Substitutions in a nanobody against a Spo0A C-terminal domain

The surface covered by the binder was largely helical, a stretch of small and hydrophobic side chains interspersed with charged ones. It belonged to a Spo0A C-terminal domain-containing protein from an unclassified Ruminococcus, and the binder was a 117-residue nanobody. All structures and outcomes described here came from computed models of the interface, and none was measured.

Target sequence: MNMNEIIREVARRYNTTPEKVYAEMQIAIDAALMNKDPEIQKEWAKVPFSGERPAPEDVIIYLADKLNKLRNTVS

Starting nanobody: QVQLAESGGGLVQPGGSLRLSCSASGGFLFIVRAGWYRQAPGKQRELVASISFFPGEKTNYADSVKGRFTISRDNVEKRVYLEMNNLKPEDTAVYYCNAVYGSTDYWGQGTQVTVSS

Predicted complex (target, then binder):
Amino acid sequence: MNMNEIIREVARRYNTTPEKVYAEMQIAIDAALMNKDPEIQKEWAKVPFSGERPAPEDVIIYLADKLNKLRNTVS
Amino acid sequence: QVQLAESGGGLVQPGGSLRLSCSASGGFLFIVRAGWYRQAPGKQRELVASISFFPGEKTNYADSVKGRFTISRDNVEKRVYLEMNNLKPEDTAVYYCNAVYGSTDYWGQGTQVTVSS
């Protein structure tokens, strides 16, 4: 499932638009970036992105890769 | 809008256990962190436990509850839990669920926990 399909599915489930979903994802990311906890900031350093800050695409790719690596390590 | 509802409070003897539940309507998908706070009569509201959801999950506990309380979440049921074991009279308080959605804090109405002989 690609990023656009994920956003459309979230929008459908919450009876809103894909544009609103994307905007709210960015707002949540920006708020989480401000968390002063050193362990959270260390985790942000692992998130690859281009530009000035992570976008929803960057975070979702990172989380998906992290889950796949956990599955592969266990198996 | 995110709406929070607490349940699971009550009266319990010292040494007993309770499990608090907080349900969220409006979606966990964008909740940045959640937590439990408590306020005893005549005291300031204090953090009991918190859980940050991304980019990696991180829990924090007040020193007074470490080893006795556990915060957790269930995204399928859209709930946050506080498991309270080895309860003491000083744990008596109103417990509030909190969630950060986007940049806004949301609060429940509170549930009373009373630890008494």
């Amino acid at each position: 499932m690609n990023m656009n399909e994920i956003i459309r599915e979230v929008a459908r489930r919450y009876n809103t638009t894909p544009e609103k979903v994307y905007a709210e994802m960015q707002i949540a990311i920006d708020a989480a970036l401000m968390n002063k906890d050193p362990e959270i900031q260390k985790e942000w350093a692992k998130v690859p992105f281009s530009g000035e800050r992570p976008a929803p695409e960057d975070v979702i790719i990172y989380l998906a890769d992290k889950l796949n690596k956990l599955r592969n390590t266990v198996s | 809008q995110v709406q929070l509802a607490e349940s699971g409070g009550g009266l319990v003897q010292p040494g007993g256990s309770l499990r608090l539940s907080c349900s969220a309507s409006g979606g966990f998908l964008f909740i940045v962190r959640a937590g439990w706070y408590r306020q005893a009569p005549g005291k300031q509201r204090e953090l009991v436990a918190s859980i940050s959801f991304f980019p990696g999950e991180k829990t924090n506990y007040a020193d007074s509850v470490k080893g006795r309380f556990t915060i957790s979440r269930d995204n399928v049921e859209k709930r946050v839990y506080l498991e309270m074991n080895n309860l003491k009279p000083e744990d008596t308080a109103v417990y509030y669920c909190n969630a950060v959605y986007g940049s806004t804090d949301y609060w429940g109405q509170g549930t009373q926990v009373t630890v008494s002989s």

Residues are numbered sequentially along each chain, without an antibody numbering scheme. In the starting model, the nanobody's CDR1 loop lay against target V10, Y14, M25, A28 and A32, while CDR2 reached toward target I40 and W44. CDR3 formed a hydrogen bond to target E24. Every substitution was made in the binder, and each candidate was compared with the current lead, initially the starting design.

Candidate 1. F30I altered a CDR1 residue that packed on target V10 and M25, and G102L a CDR3 residue that grazed target I27, A28 and A31. Swapped into the current lead, the pair impaired predicted binding. No reliable pose emerged, so the new contacts were unknown. Either the loss of the aromatic ring or the bulk added at the glycine could have been responsible.

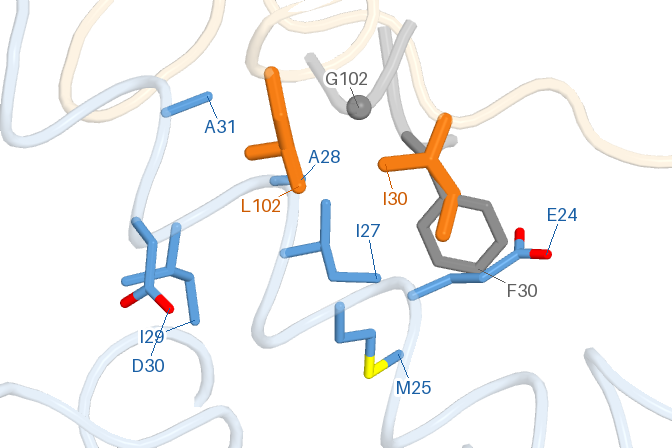
F30I and G102L overlaid on the earlier pose near target M25, I27, A28 and A31, with old side chains gray, new ones orange and target residues blue. These views use one predicted model apiece and draw its polar contacts as dashes; the text counts only contacts that most of the models share.

Candidate 2. F54M and Y101K replaced a CDR2 ring lying against target A28, I29, A32 and W44, and the CDR3 tyrosine hydrogen-bonded to target E24. With both in the binder, predicted affinity fell, and its placement became uncertain. Methionine is hydrophobic and lysine can pair with glutamate, but these flexible chains may have been poor substitutes for rigid rings.

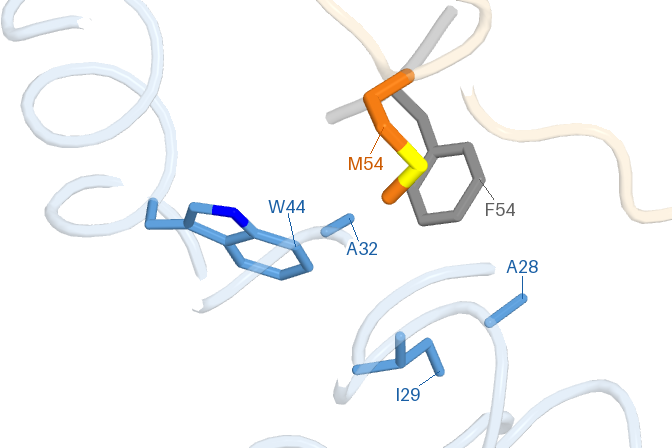
F54M overlaid on the earlier pose beside target A28, I29, A32 and W44.

Candidate 3. F30T was combined with P55A, at a CDR2 proline that rested on target E43 and W44. The phenylalanine, as before, contacted target V10 and M25. Carrying both substitutions, the binder was predicted to bind less well than the current lead and could not be docked with confidence. Each reduced hydrophobic surface, and alanine may also have loosened the loop.

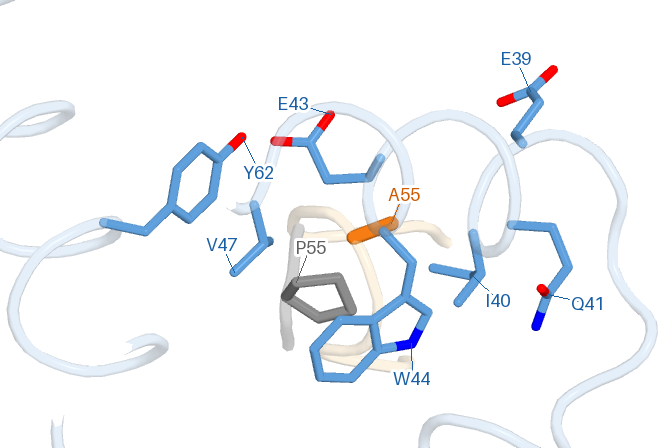
P55A overlaid on the earlier pose near target E43, W44, V47 and Y62.

Candidate 4. L29W enlarged the CDR1 leucine that lay against target Y14, while P55I replaced the proline on target E43 and W44. The variant gave a loss in predicted affinity, with no dependable pose. Tryptophan may have been too large, or CDR2 may have needed proline's backbone constraint; the pairing left this unresolved.

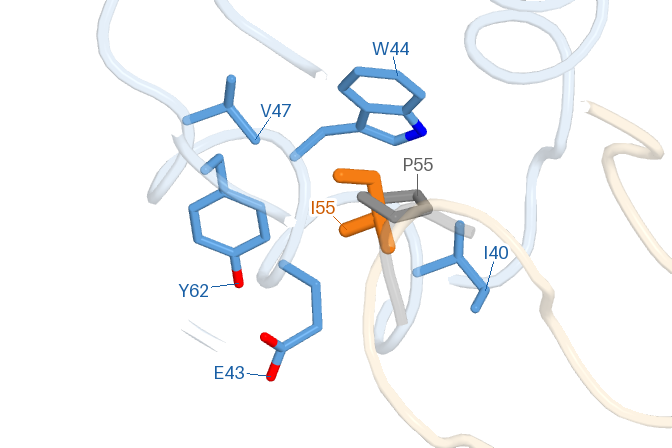
P55I among target I40, E43, W44, V47 and Y62.

Candidate 5. L29F placed a smaller ring at the leucine contacting target Y14, and S103V changed a CDR3 serine that only brushed target I27. For this pair, modelled binding got worse and the binding mode was uncertain. Both aromatic replacements of binder L29 had now lost ground, although each came with a second substitution that could have been the cause.

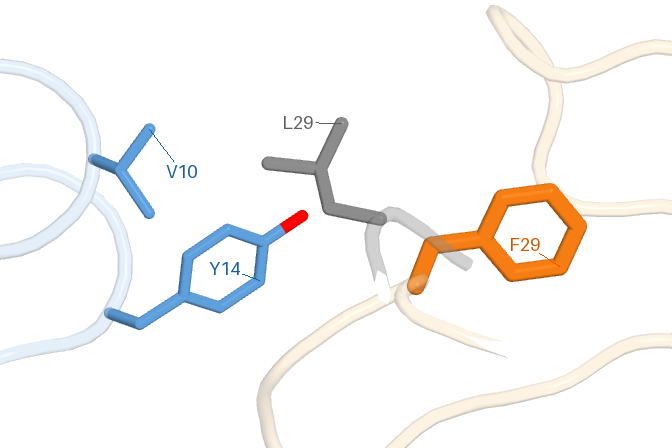
L29F overlaid on the earlier pose beside target V10 and Y14.

Candidate 6. G102D introduced an acid at the CDR3 glycine that grazed target I27, A28 and A31. The substitution was predicted to stabilize the complex, and this candidate became the current lead. The aspartate itself made only slight contact with target I27 and A31. Elsewhere, binder L29 gained packing on target V21 and E24 and a backbone hydrogen bond to E24, while binder K58 lost its packing on target I40. The benefit was therefore probably indirect, perhaps a shift in how the loops sat.

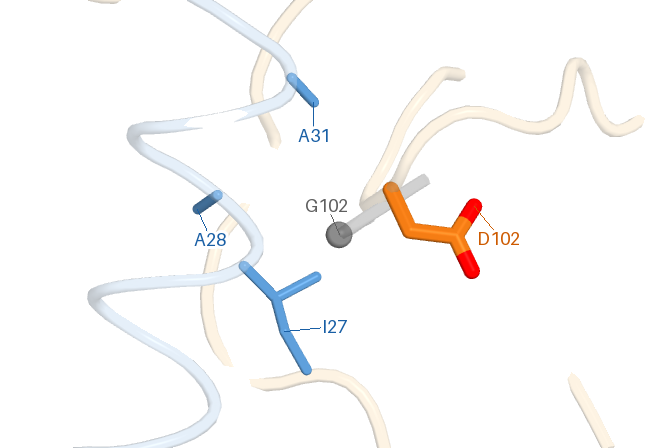
G102D beside target I27, A28 and A31.

Candidate 7. L29N and D102N put asparagine at the leucine now packed on target Y14, V21 and E24, and at the aspartate skimming target I27 and A31. Introduced into the current lead, they severely impaired predicted binding and left no trustworthy pose. A polar amide would be expected to cover the tyrosine and valine poorly, but removal of the CDR3 charge could also have mattered.

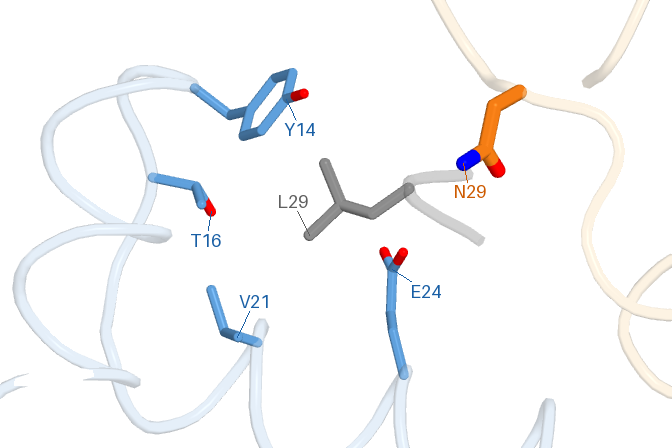
L29N overlaid on the earlier pose near target Y14, T16, V21 and E24.

Candidate 8. F30W and V32W enlarged two CDR1 residues. In the current lead, the phenylalanine contacted target V21, E24 and M25, and the valine target A28, A31 and A32. With the tryptophans in place, predicted affinity fell steeply and the binder could not be placed reliably. Crowding was a plausible cause, since a helix face lined with alanines lets a partner approach closely and may leave little room for large rings.

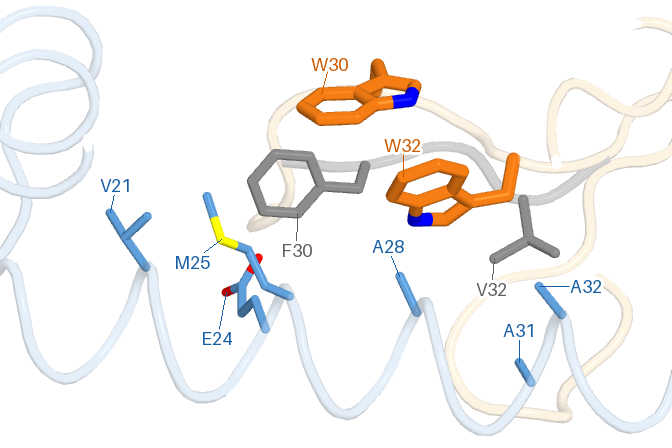
V32W and F30W overlaid on the earlier pose along target V21, M25, A28 and A32.

Candidate 9. F54E exchanged the CDR2 ring on target A28, I29, A32 and W44 for a carboxylate. Carrying it, the binder was far weaker than the current lead in predicted binding, and no convincing pose was found. This single substitution isolated the position. Glutamate probably lost the ring's packing and would have been costly to strip of water against so nonpolar a patch.

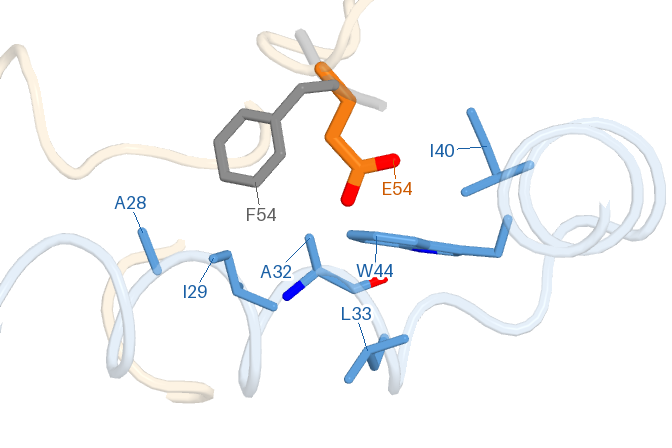
F54E overlaid on the earlier pose near target A28, I29, A32 and W44.

Candidate 10. F28R changed a CDR1 residue that scarcely reached target E24. K58L removed a CDR2 lysine that packed on target D37 and E39 and formed a salt bridge with D37. The variant gave a gain in predicted affinity and became the current lead, retaining G102D. Binder R28 formed a salt bridge with target E24 and packed on target I27, despite the nearby positive charge of target K20, while binder L58 packed on target E39 and I40. Binder F30 also gained contact with target Y14, and binder P55 with target V47 and Y62. Hydrogen bonds from binder S52 to target N35 and from binder N60 to target D37 were lost. The new charge pair and wider packing apparently outweighed the losses, but neither substitution could be credited alone.

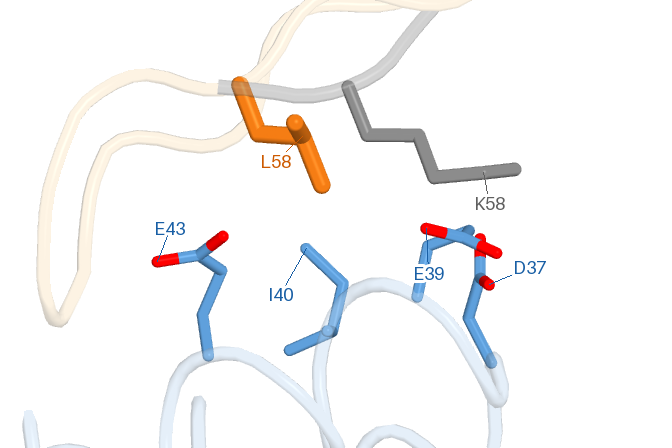
K58L beside target D37, E39, I40 and E43.

Candidate 11. D102I replaced the CDR3 aspartate, still in marginal contact with target I27 and A31. Here modelled binding got much worse, and the pose was uncertain. The aspartate's sparse contacts did not explain so large an effect. A branched hydrophobic residue may have disturbed the loop conformation, despite its apparent match to the neighboring target side chains.

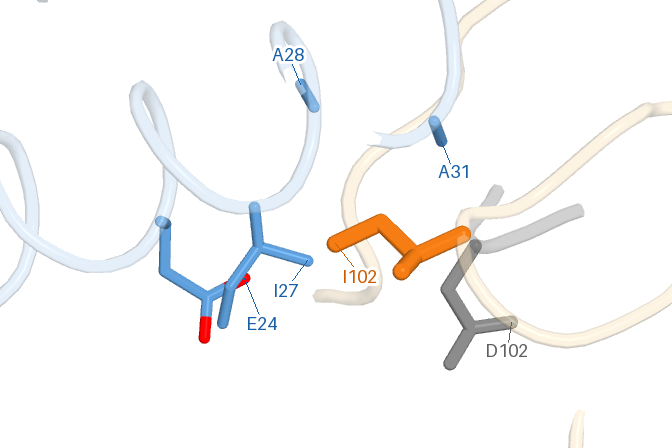
D102I overlaid on the earlier pose near target E24, I27, A28 and A31.

Candidate 12. V32I and R33N altered adjacent CDR1 residues, the valine packed on target A28 and A32 and the arginine just reaching target N35. Together they were predicted to destabilize the complex. Isoleucine kept the valine's contacts and added target A31, while asparagine still only brushed target N35. These contacts did not account for the decline, and the added packing brought no net benefit.

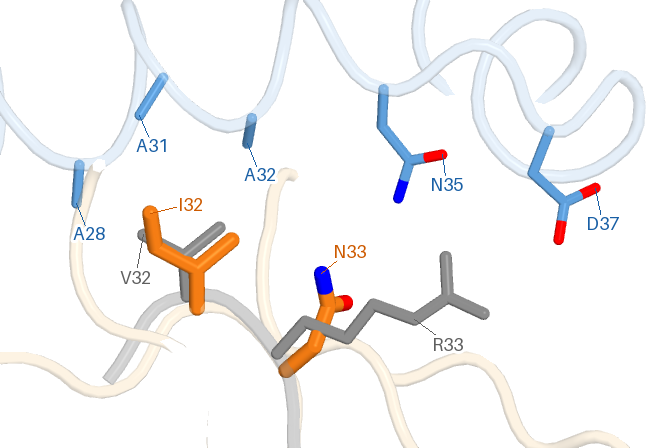
V32I and R33N near target A28, A31, A32 and N35.

Candidate 13. F30L and F54H replaced the phenylalanines that lay, respectively, on target V10, Y14, E24 and M25 and on target A28 and I29. Swapped into the current lead, they greatly impaired predicted binding, with no credible pose. Leucine offers less surface and histidine is more polar, so either could have weakened the hydrophobic center of the interface.

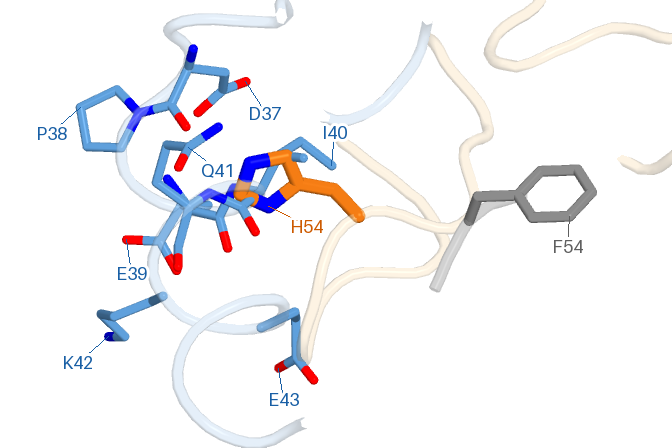
F54H overlaid on the earlier pose, shown with target residues D37 through E43.

Candidate 14. L58D changed the CDR2 leucine on target E39 and I40, and S103G the CDR3 serine lightly touching target A31 and M34. When both were put into the binder, predicted affinity dropped sharply and its position became uncertain. Aspartate would have faced an acidic stretch of the target, making repulsion a likely contributor, although glycine may also have made CDR3 more flexible.

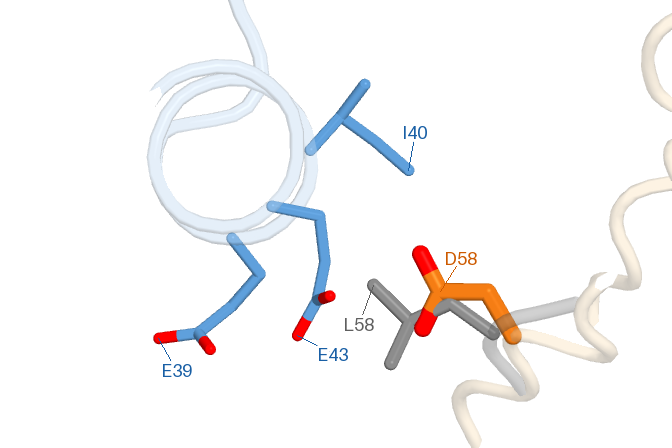
L58D overlaid on the earlier pose beside target E39, I40 and E43.

Candidate 15. S103F placed an aromatic ring at that same serine, close to target A31 and M34. Carrying it, the binder was predicted to bind far more weakly than the current lead and had no reliable pose. The serine's light contact had not necessarily signaled a cavity, and the ring may have crowded the target helix or distorted CDR3.

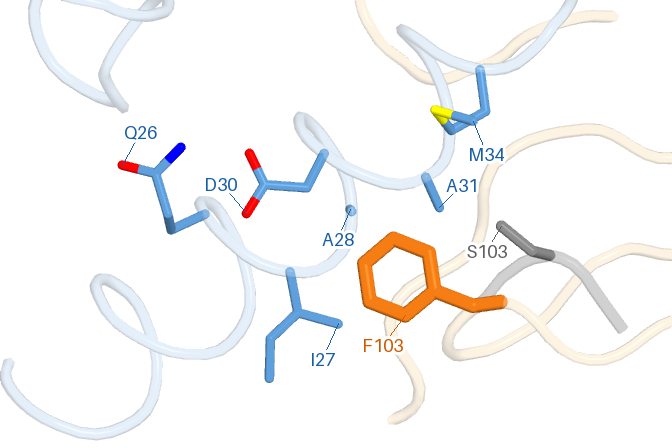
S103F overlaid on the earlier pose near target I27, D30, A31 and M34.

Candidate 16. R28P removed the CDR1 arginine that paired with target E24 and packed on target I27, while V32T added a hydroxyl at the valine on target A28 and A32. The variant gave a large loss in predicted affinity. Proline only grazed target E24, and threonine retained packing on target A32 alone. Binder F30 gained target V21, but both it and framework residue V76 lost contact with target Y14. The missing salt bridge and reduced packing probably contributed together.

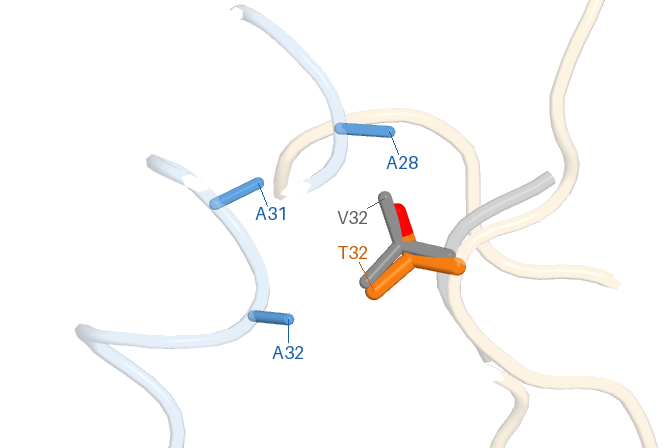
V32T beside target A28, A31 and A32.

Candidate 17. S103W put the largest side chain at the CDR3 serine bordering target A31 and M34. With this substitution, modelled binding got much worse, and the binder could not be confidently positioned. The result matched that of phenylalanine and suggested that the site had little room for an aromatic ring.

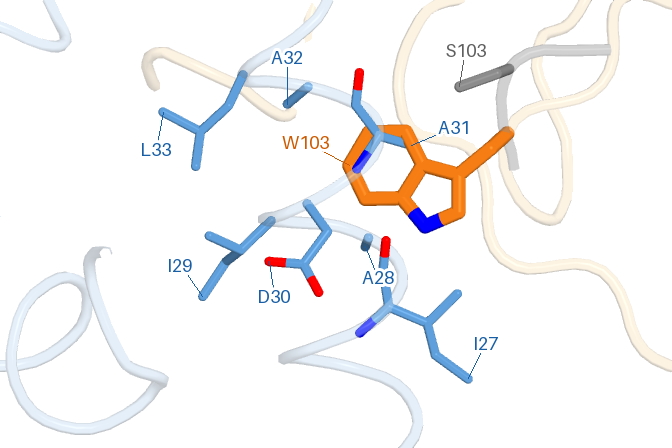
S103W overlaid on the earlier pose near target I27, D30, A31 and A32.

The best design overall was candidate 10, carrying F28R, K58L and G102D. Its predicted binding was far better than that of the starting nanobody, although its modelled interface was only moderately confident.

Final nanobody: QVQLAESGGGLVQPGGSLRLSCSASGGRLFIVRAGWYRQAPGKQRELVASISFFPGELTNYADSVKGRFTISRDNVEKRVYLEMNNLKPEDTAVYYCNAVYDSTDYWGQGTQVTVSS

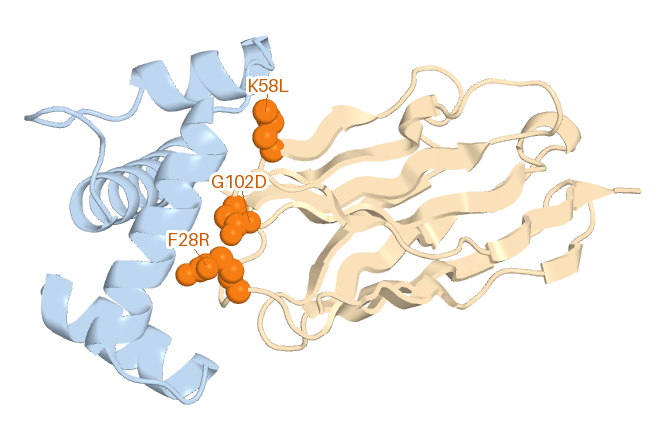
The final complex, with the target pale blue, the binder pale orange and side chains that differ from the start as orange spheres.

The predictions favored a binder that covered this target's helices with closely fitted hydrophobic side chains. In CDR1, these were L29 on target Y14 and V21, F30 on target V10, Y14 and M25, and the compact V32 on target A28 and A32. In CDR2, they were F54 on target A28 and I29, and P55 against target W44, V47 and Y62. Framework residues N75 and V76 added a hydrogen bond and packing at target Y14. Arginine at binder position 28, paired with target E24, was favored together with leucine at position 58, against target I40. CDR3 did best with aspartate at 102 and serine at 103, although neither made much direct contact.

The clearest things to avoid, each tested alone, were an acid at binder position 54, isoleucine at 102 and large aromatic rings at 103. Paired substitutions argued less directly against enlarging the CDR1 contact residues or making them polar, replacing binder F30 or P55, and placing an acid beside target E39.